Side-chain swaps in a nanobody against an Arm DNA-binding domain

The starting design is a 126-residue nanobody (VHH) that sits, mainly through CDR2, against a helix and the following loop of an Arm DNA-binding domain-containing protein from Hyphomicrobiales. All structures and binding outcomes here are predicted, not measured.

Target: MARHKLADSKIKSLTKPGVYGDGDGLYLRVQPSGSRSWVFIWRRFGTRREMGFGPYGSGSGHVSLAAARIKAEEARAIVGVGGEPYPHRSDH

Starting design: QVQLQESGGGLVMTGGSLRLSCAVSGRTLSNFDVAWFRQAPGKEREFVSGMFARTGISYSADSVKDRFTISRDKTKNTVYLQMNSLKPEDTAVYYCAAREYRPGARLDRTSEMKYWGQGTQVTVSS

Predicted complex (target, then binder):
Amino acid sequence: MARHKLADSKIKSLTKPGVYGDGDGLYLRVQPSGSRSWVFIWRRFGTRREMGFGPYGSGSGHVSLAAARIKAEEARAIVGVGGEPYPHRSDH
Amino acid sequence: QVQLQESGGGLVMTGGSLRLSCAVSGRTLSNFDVAWFRQAPGKEREFVSGMFARTGISYSADSVKDRFTISRDKTKNTVYLQMNSLKPEDTAVYYCAAREYRPGARLDRTSEMKYWGQGTQVTVSS
């Protein structure tokens, strides 16, 4: 299964709304508004499941391409053992 | 050296709630994958819930996933397990466990954990 199909330069040039794959479940979702966020998508018993990883970016509160790939690696490990990954909860 | 100390166990009625705490001392929590396990009498220690250090992504055993939530507070160096809608079959000694962060680690296996607390008893009555 191919991974790492995206690059920051390509992401910055994406203008059309859509869901763009990095591979093996990791996608960048581009909204009509121009908002960009990471989503991890998998299937369980024929049902599509997804989990958001947060907005694309490099600043505080954003998720870089490298960080999204780390999140995807951990989510894949959970899915691989039959688990359901749950997103980060606030420390507050 | 890393020490884990659980608290918050006790007796609770079916349908009730408890919050377990796991105080981490010796090292900062931020570098550790953490998990809760439990052991009922005559049964093997089983996975309850785990959280990766780096991302905060968590997962839980199917039997508890809609009722139990793992969380952490890095400023208090403490891991929590919020247990809601408790059932008699949740009765067990609950253990906090940790290991130094490692990408792709399995949190659902006792053999992956390096540090263990002493356990806290949770008893759910009818």

Numbering is sequential along each chain, not by an antibody scheme. Binder F52, R54, T55, I57 and Y59 cover target helix residues I70, K71, E74 and I78, and I57 also meets target strand residue M51. Binder S58 pairs backbone to backbone with target Y86, and CDR3 residue R106 rests on target V81. In the framework, D62 forms a salt bridge with target R44, which also lies near the like-charged binder K65. Each step modifies the incumbent, the best design so far.

Step 1. The binder with I57→V, R106→Y and D108→N is predicted to underperform the incumbent by a wide margin. No reliable pose emerges. Valine may be too short to fill the space by target M51 and K71, but the CDR3 swaps near target V81 could equally be responsible.

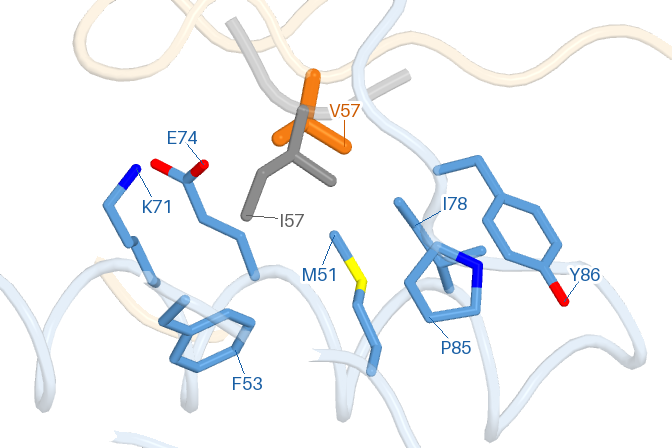
Binder I57→V near target M51 and K71, with the old side chain gray, the new one orange and target residues blue. Each close-up shows one of several predicted models, with close polar atoms joined by dashes; only those that persist from model to model count as bonds in the text.

Step 2. With R106→N, modelled binding drops. The model cannot place this variant with confidence. Arginine's long aliphatic stem can lie against target V81, and short, polar asparagine probably cannot replace it.

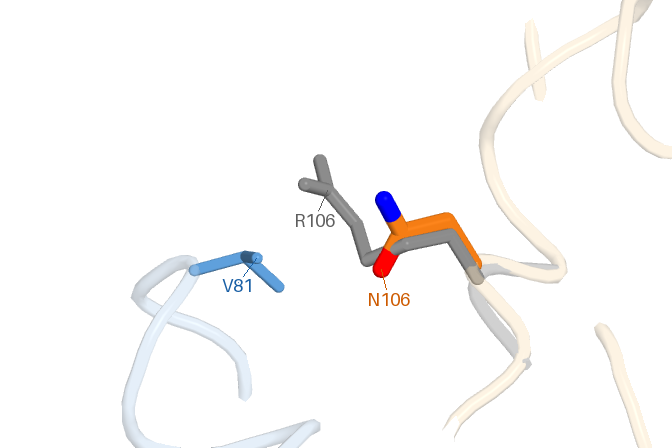
Binder R106→N near target V81, with the variant laid onto the earlier design's pose.

Step 3. Predicted binding by the I57→L variant surpasses that of the incumbent. Leucine keeps target M51 and K71 and adds E74 and A75; branching farther from the backbone apparently fits this pocket better. Binder T55 also gains target I70, Y59 gains target V81, and framework R19 forms a salt bridge with target D91. L57 is carried forward.

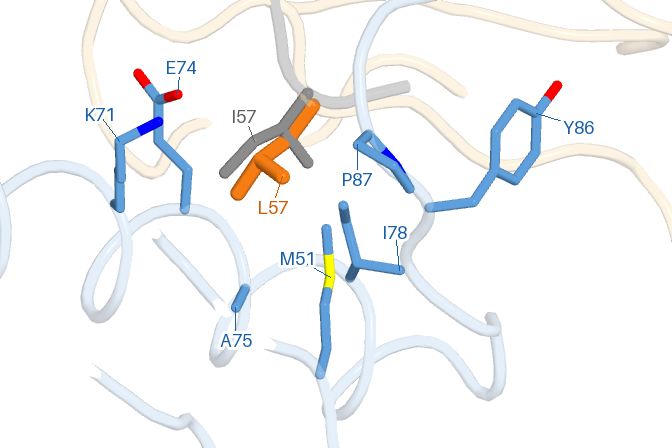
Binder I57→L among target M51, K71, E74 and A75.

Step 4. Together, F52→H, S58→I and Y59→R likely disfavor complex formation strongly. No dependable pose results. Both aromatics lie on target I78 in the incumbent, so polar replacements may leave that hydrophobic patch poorly covered, although the branched residue at 58 could also contribute.

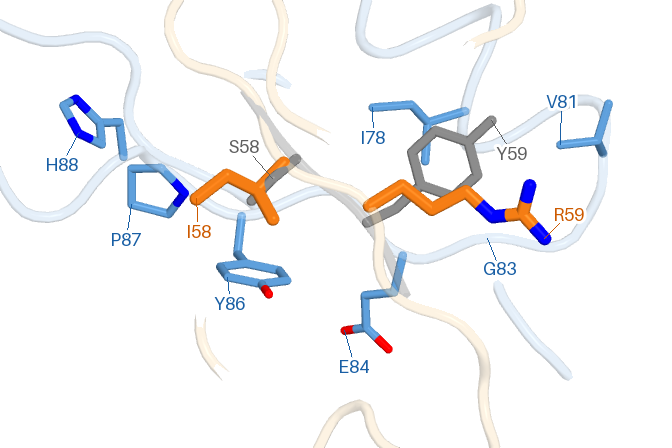
Binder S58→I and Y59→R near target I78, V81 and Y86.

Step 5. The binder with F52→Y, S58→A and P103→V is predicted to outbind the incumbent. Y52 keeps target E74 and I78, while A58 retains the backbone pairing with target Y86 and now packs against it. In CDR3, where proline only grazed the helix, V103 sits on target I70, E73 and E74, and the G104 backbone hydrogen-bonds to E74. Framework T69 and I70 also engage target Y86, though binder T55 stops packing on E74. All three swaps are kept, their separate contributions unresolved here.

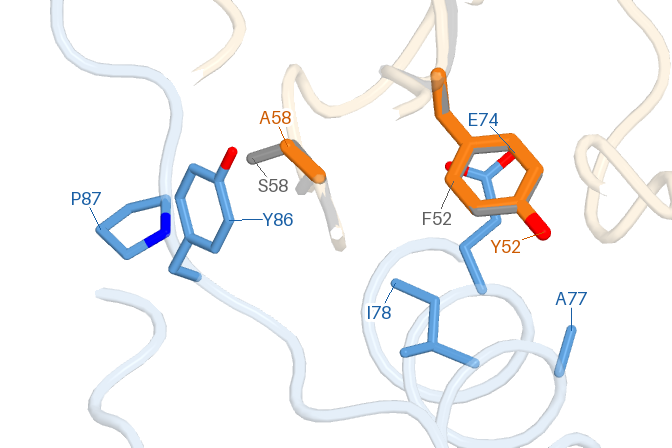
Binder S58→A and F52→Y near target E74, I78 and Y86.

Step 6. With G56→Y, A58→F and Y59→G, modelled binding drops sharply. The complex has no trustworthy pose. In the incumbent, G56 and A58 pair with the backbone of target H88 and Y86. Rings here may crowd that pairing, while glycine at 59 removes the side chain covering target I78 and V81.

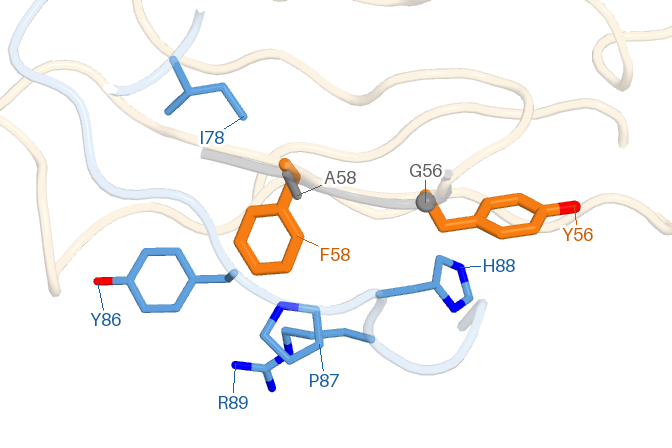
Binder A58→F and G56→Y near target Y86, P87 and H88.

Step 7. Predicted binding by the D108→N variant resembles that of the incumbent. Either side chain only brushes target V81, so the charge seems unimportant in this setting. D108 stays.

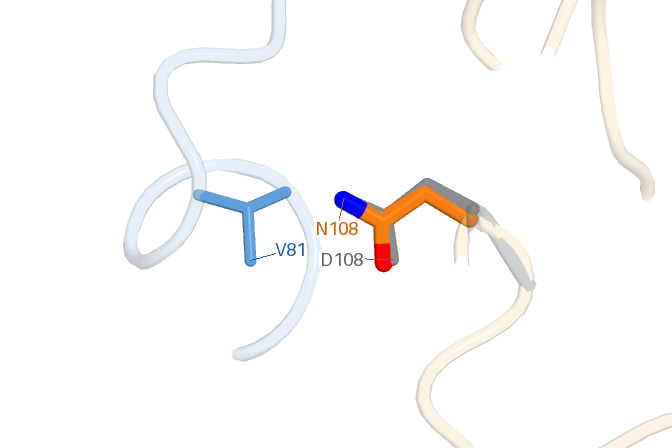
Binder D108→N beside target V81.

Step 8. Together, A58→S, R102→K and D108→P likely disfavor complex formation strongly. S58 keeps alanine's contacts with target Y86, but positions 102 and 108 lose their light touch on the helix. Binder V103 and G104 let go of target E74, and R106 leaves target V81. New packing by binder T55, Y59 and L107 evidently does not compensate. Proline may reshape CDR3, though it is not tested alone.

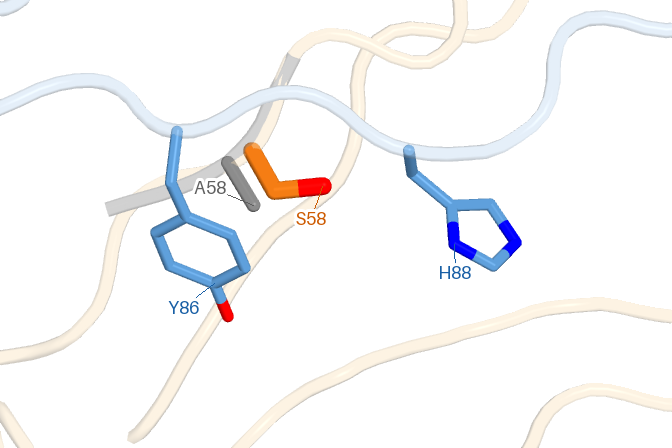
Binder A58→S near target Y86 and H88.

Step 9. The binder with Y59→L is predicted to underperform the incumbent. Leucine holds target I78 but loses V81, even as binder D108 settles onto that residue. Hydrophobicity alone seems insufficient; the ring's breadth probably matters.

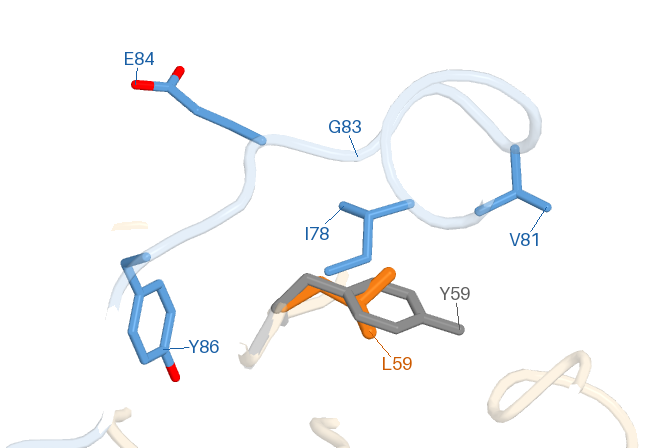
Binder Y59→L near target I78 and V81.

Step 10. With Y52→F, T55→L and A58→Y, modelled binding drops sharply. No convincing pose is found. F52 is present in earlier well-placed designs, so suspicion falls on the loss of the T55 hydroxyl near target E74, or on a ring at 58 crowding target Y86.

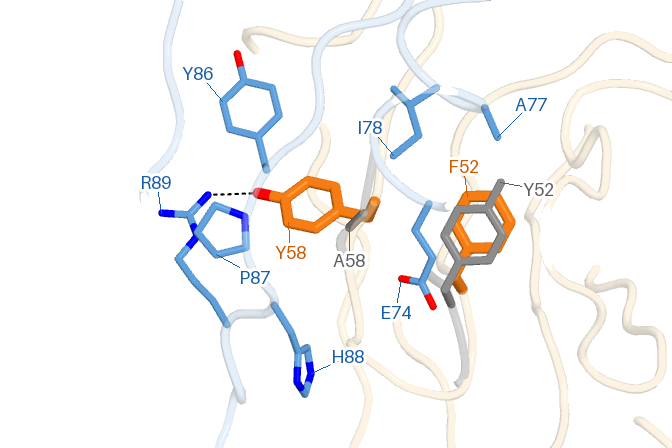
Binder A58→Y and Y52→F near target E74, I78 and Y86.

Step 11. Predicted binding by the V103→P variant trails that of the incumbent. Proline loses target I70 and only skims E73 and E74. The hydrogen bond from binder G104 to E74 disappears, although T55 regains its packing there. This reversal isolates V103 as a contributor to step 5, probably through both packing and a backbone free to approach the helix.

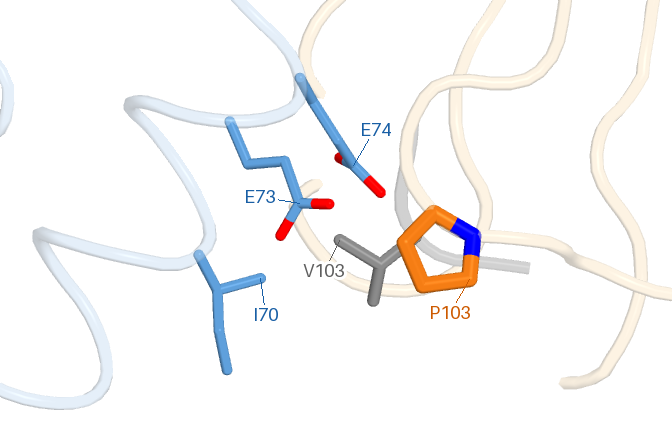
Binder V103→P near target I70, E73 and E74.

Step 12. S111→E likely leaves complex formation unaffected. Neither residue at this CDR3 position makes lasting contact with the target, so the added charge has no evident partner. S111 stays.

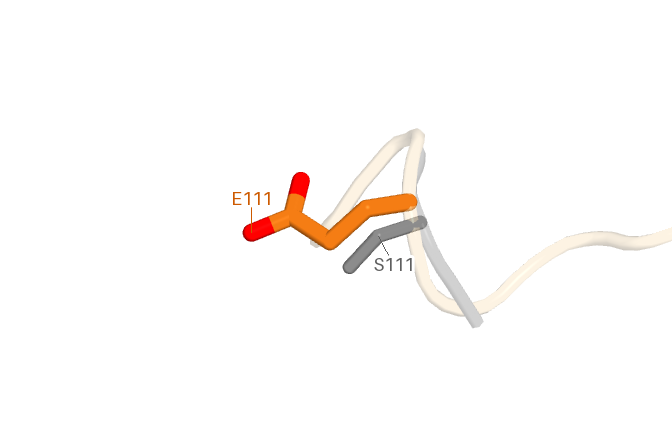
Binder S111→E, with no target residue close enough to be drawn.

Step 13. The binder with L57→I, A58→N and Y59→H is predicted to match the incumbent. I57 gives up target E74 and A75, and H59 trades target V81 for G83. N58 adds hydrogen bonds to the backbone of target Y86 and P87, which may offset those losses and the loosened hold of binder G56, S60 and T69 on the same loop. The incumbent stands.

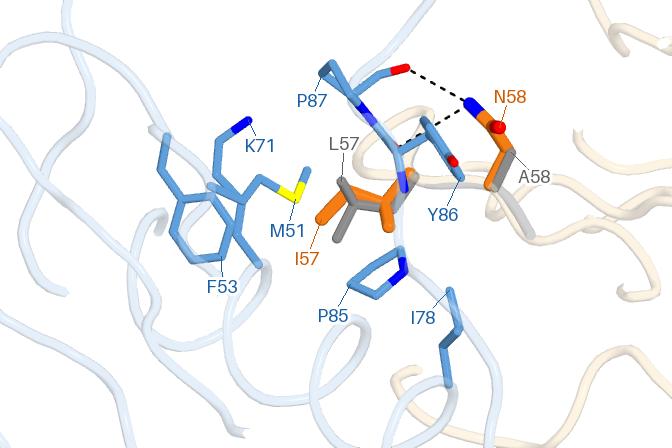
Binder L57→I and A58→N near target M51, K71, Y86 and P87.

Step 14. With Y52→F, T55→F and R106→D, modelled binding drops. F52 adds target A77, and F55 spreads onto target A67 and E74, bonding to E74 through its backbone in place of a hydroxyl. However, D106 hardly reaches target V81, binder L57 loses K71, V103 loses I70, and G104 loses its bond to E74, which Y101 now engages. The wider aromatic coverage apparently fails to repay these losses.

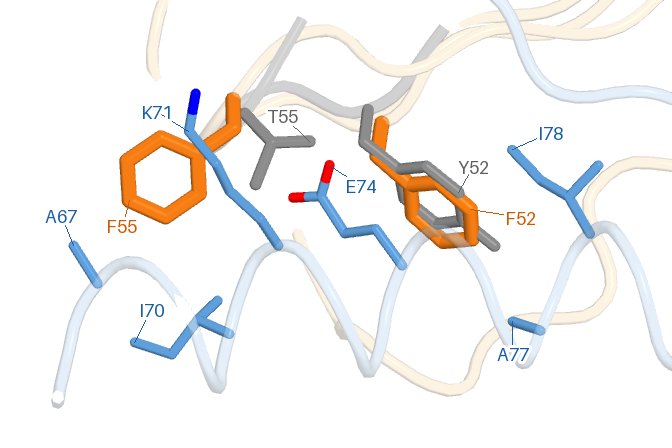
Binder T55→F and Y52→F near target A67, E74, A77 and I78.

Step 15. Predicted binding by the variant with N31→S, Y101→R and D108→N surpasses that of the incumbent. Positions 31 (CDR1) and 101 (CDR3) have no persistent target contact before or after. N108 now packs against target V81, and binder K65 is no longer close to the like charge of target R44. Since D108→N alone is neutral in step 7, the contacts do not fully explain the gain. All three swaps are carried forward.

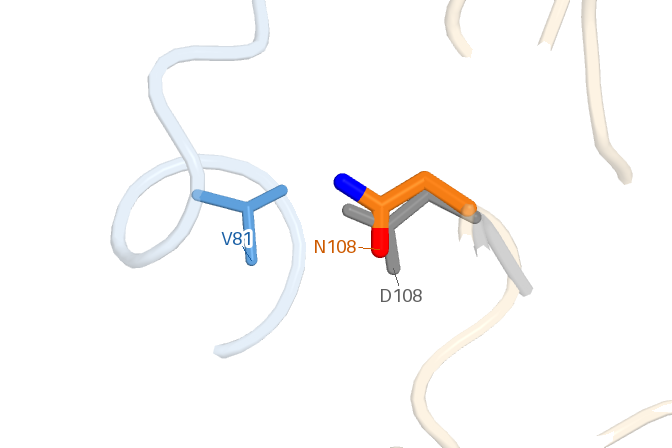
Binder D108→N near target V81.

Step 16. Together, Y52→R, G56→A and A58→G likely disfavor complex formation. R52 still lies on target E74 and I78, but A56 trades backbone pairing with target H88 for packing, and G58 no longer packs on target Y86. Binder L57 and V103 lose helix contacts, and K65 again approaches target R44. The cost appears to be spread across the interface.

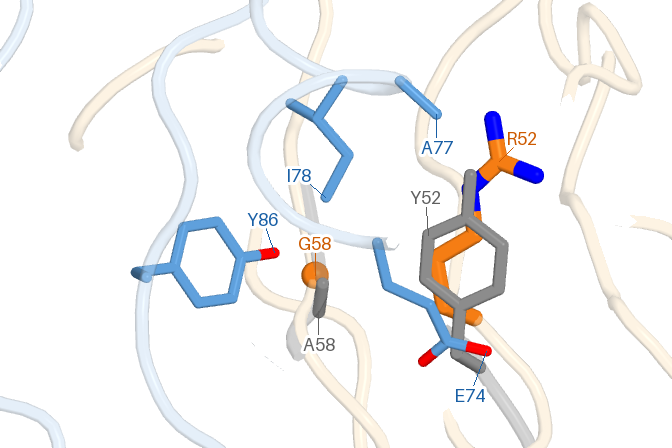
Binder A58→G and Y52→R near target E74, I78 and Y86.

Step 17. The binder with Y52→F, Y59→E and G104→N is predicted to fall far below the incumbent. Its placement is uncertain. Glutamate is a poor chemical match for target I78 and V81, and replacing glycine may disturb the backbone bond to target E74; neither effect is isolated.

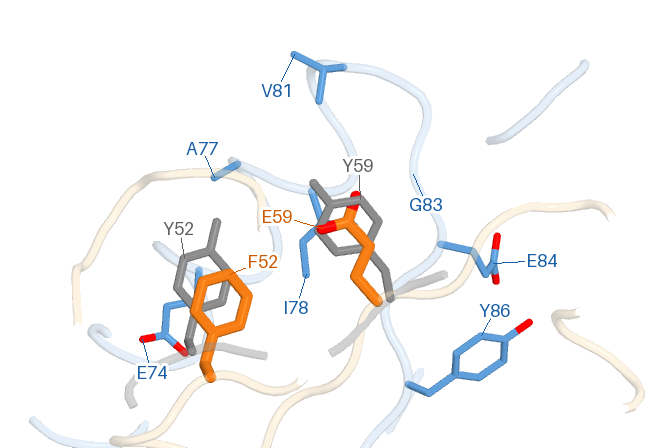
Binder Y59→E and Y52→F near target E74, I78 and V81.

Step 18. With T55→N, G104→S and R106→V, modelled binding drops sharply. N55 hydrogen-bonds to target E74 but loses I70, as does binder V103. S104 bonds to target E73 in place of E74, while V106 still covers target V81. Binder K65 loses a salt bridge with target E84 and nears R44. Uncovering I70 and shifting these polar contacts may together explain the decline.

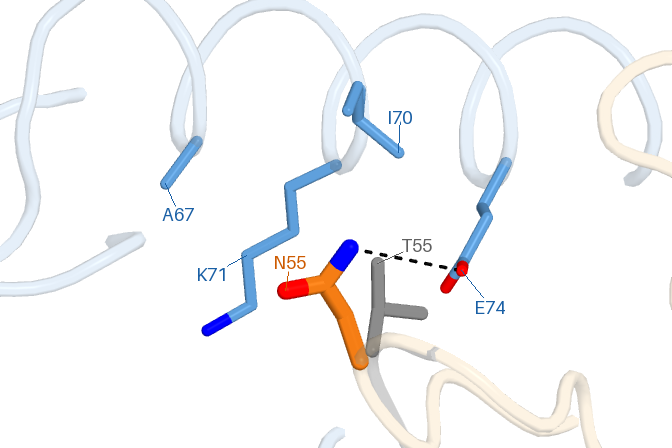
Binder T55→N near target I70, K71 and E74.

The best design comes from step 15 and is predicted to bind far better than the start, with a confidently modelled interface. It carries N31→S, F52→Y, I57→L, S58→A, Y101→R, P103→V and D108→N.

Final design: QVQLQESGGGLVMTGGSLRLSCAVSGRTLSSFDVAWFRQAPGKEREFVSGMYARTGLAYSADSVKDRFTISRDKTKNTVYLQMNSLKPEDTAVYYCAARERRVGARLNRTSEMKYWGQGTQVTVSS

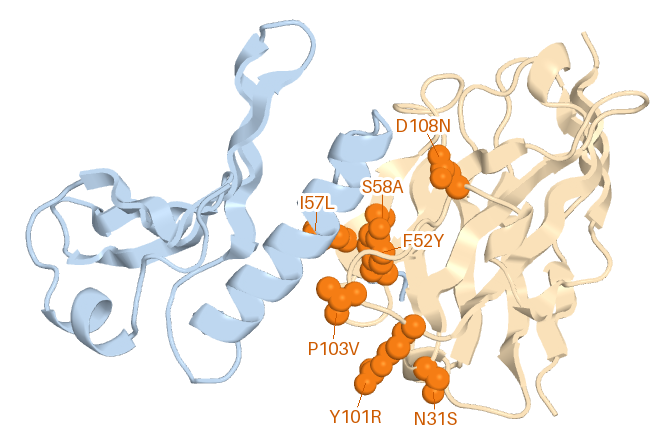
The final complex, with the target pale blue, the binder pale orange and side chains that differ from the start as orange spheres.

The predictions favor a binder that covers the target helix while pairing with the backbone of the following loop. On the helix, they favor leucine at binder 57 for target M51, K71, E74 and A75, valine at 103 for I70, E73 and E74, and rings at 52 and 59 over I78. Binder T55 and G104 supply hydrogen bonds to target E74, and the long R106 side chain covers V81. Along target Y86 to H88, glycine at 56 and alanine at 58 suit the pairing, with asparagine at 58 tolerated in one combination. Framework R19, D62 and K65 complement target D91, R44 and E84.

The predictions argue against proline at 103, leucine at 59 and asparagine at 106. On weaker evidence from combined swaps, they also disfavor bulky hydrophobic residues at 56 or 58, charge or glycine at 59, proline at 108 and replacement of T55 or G104.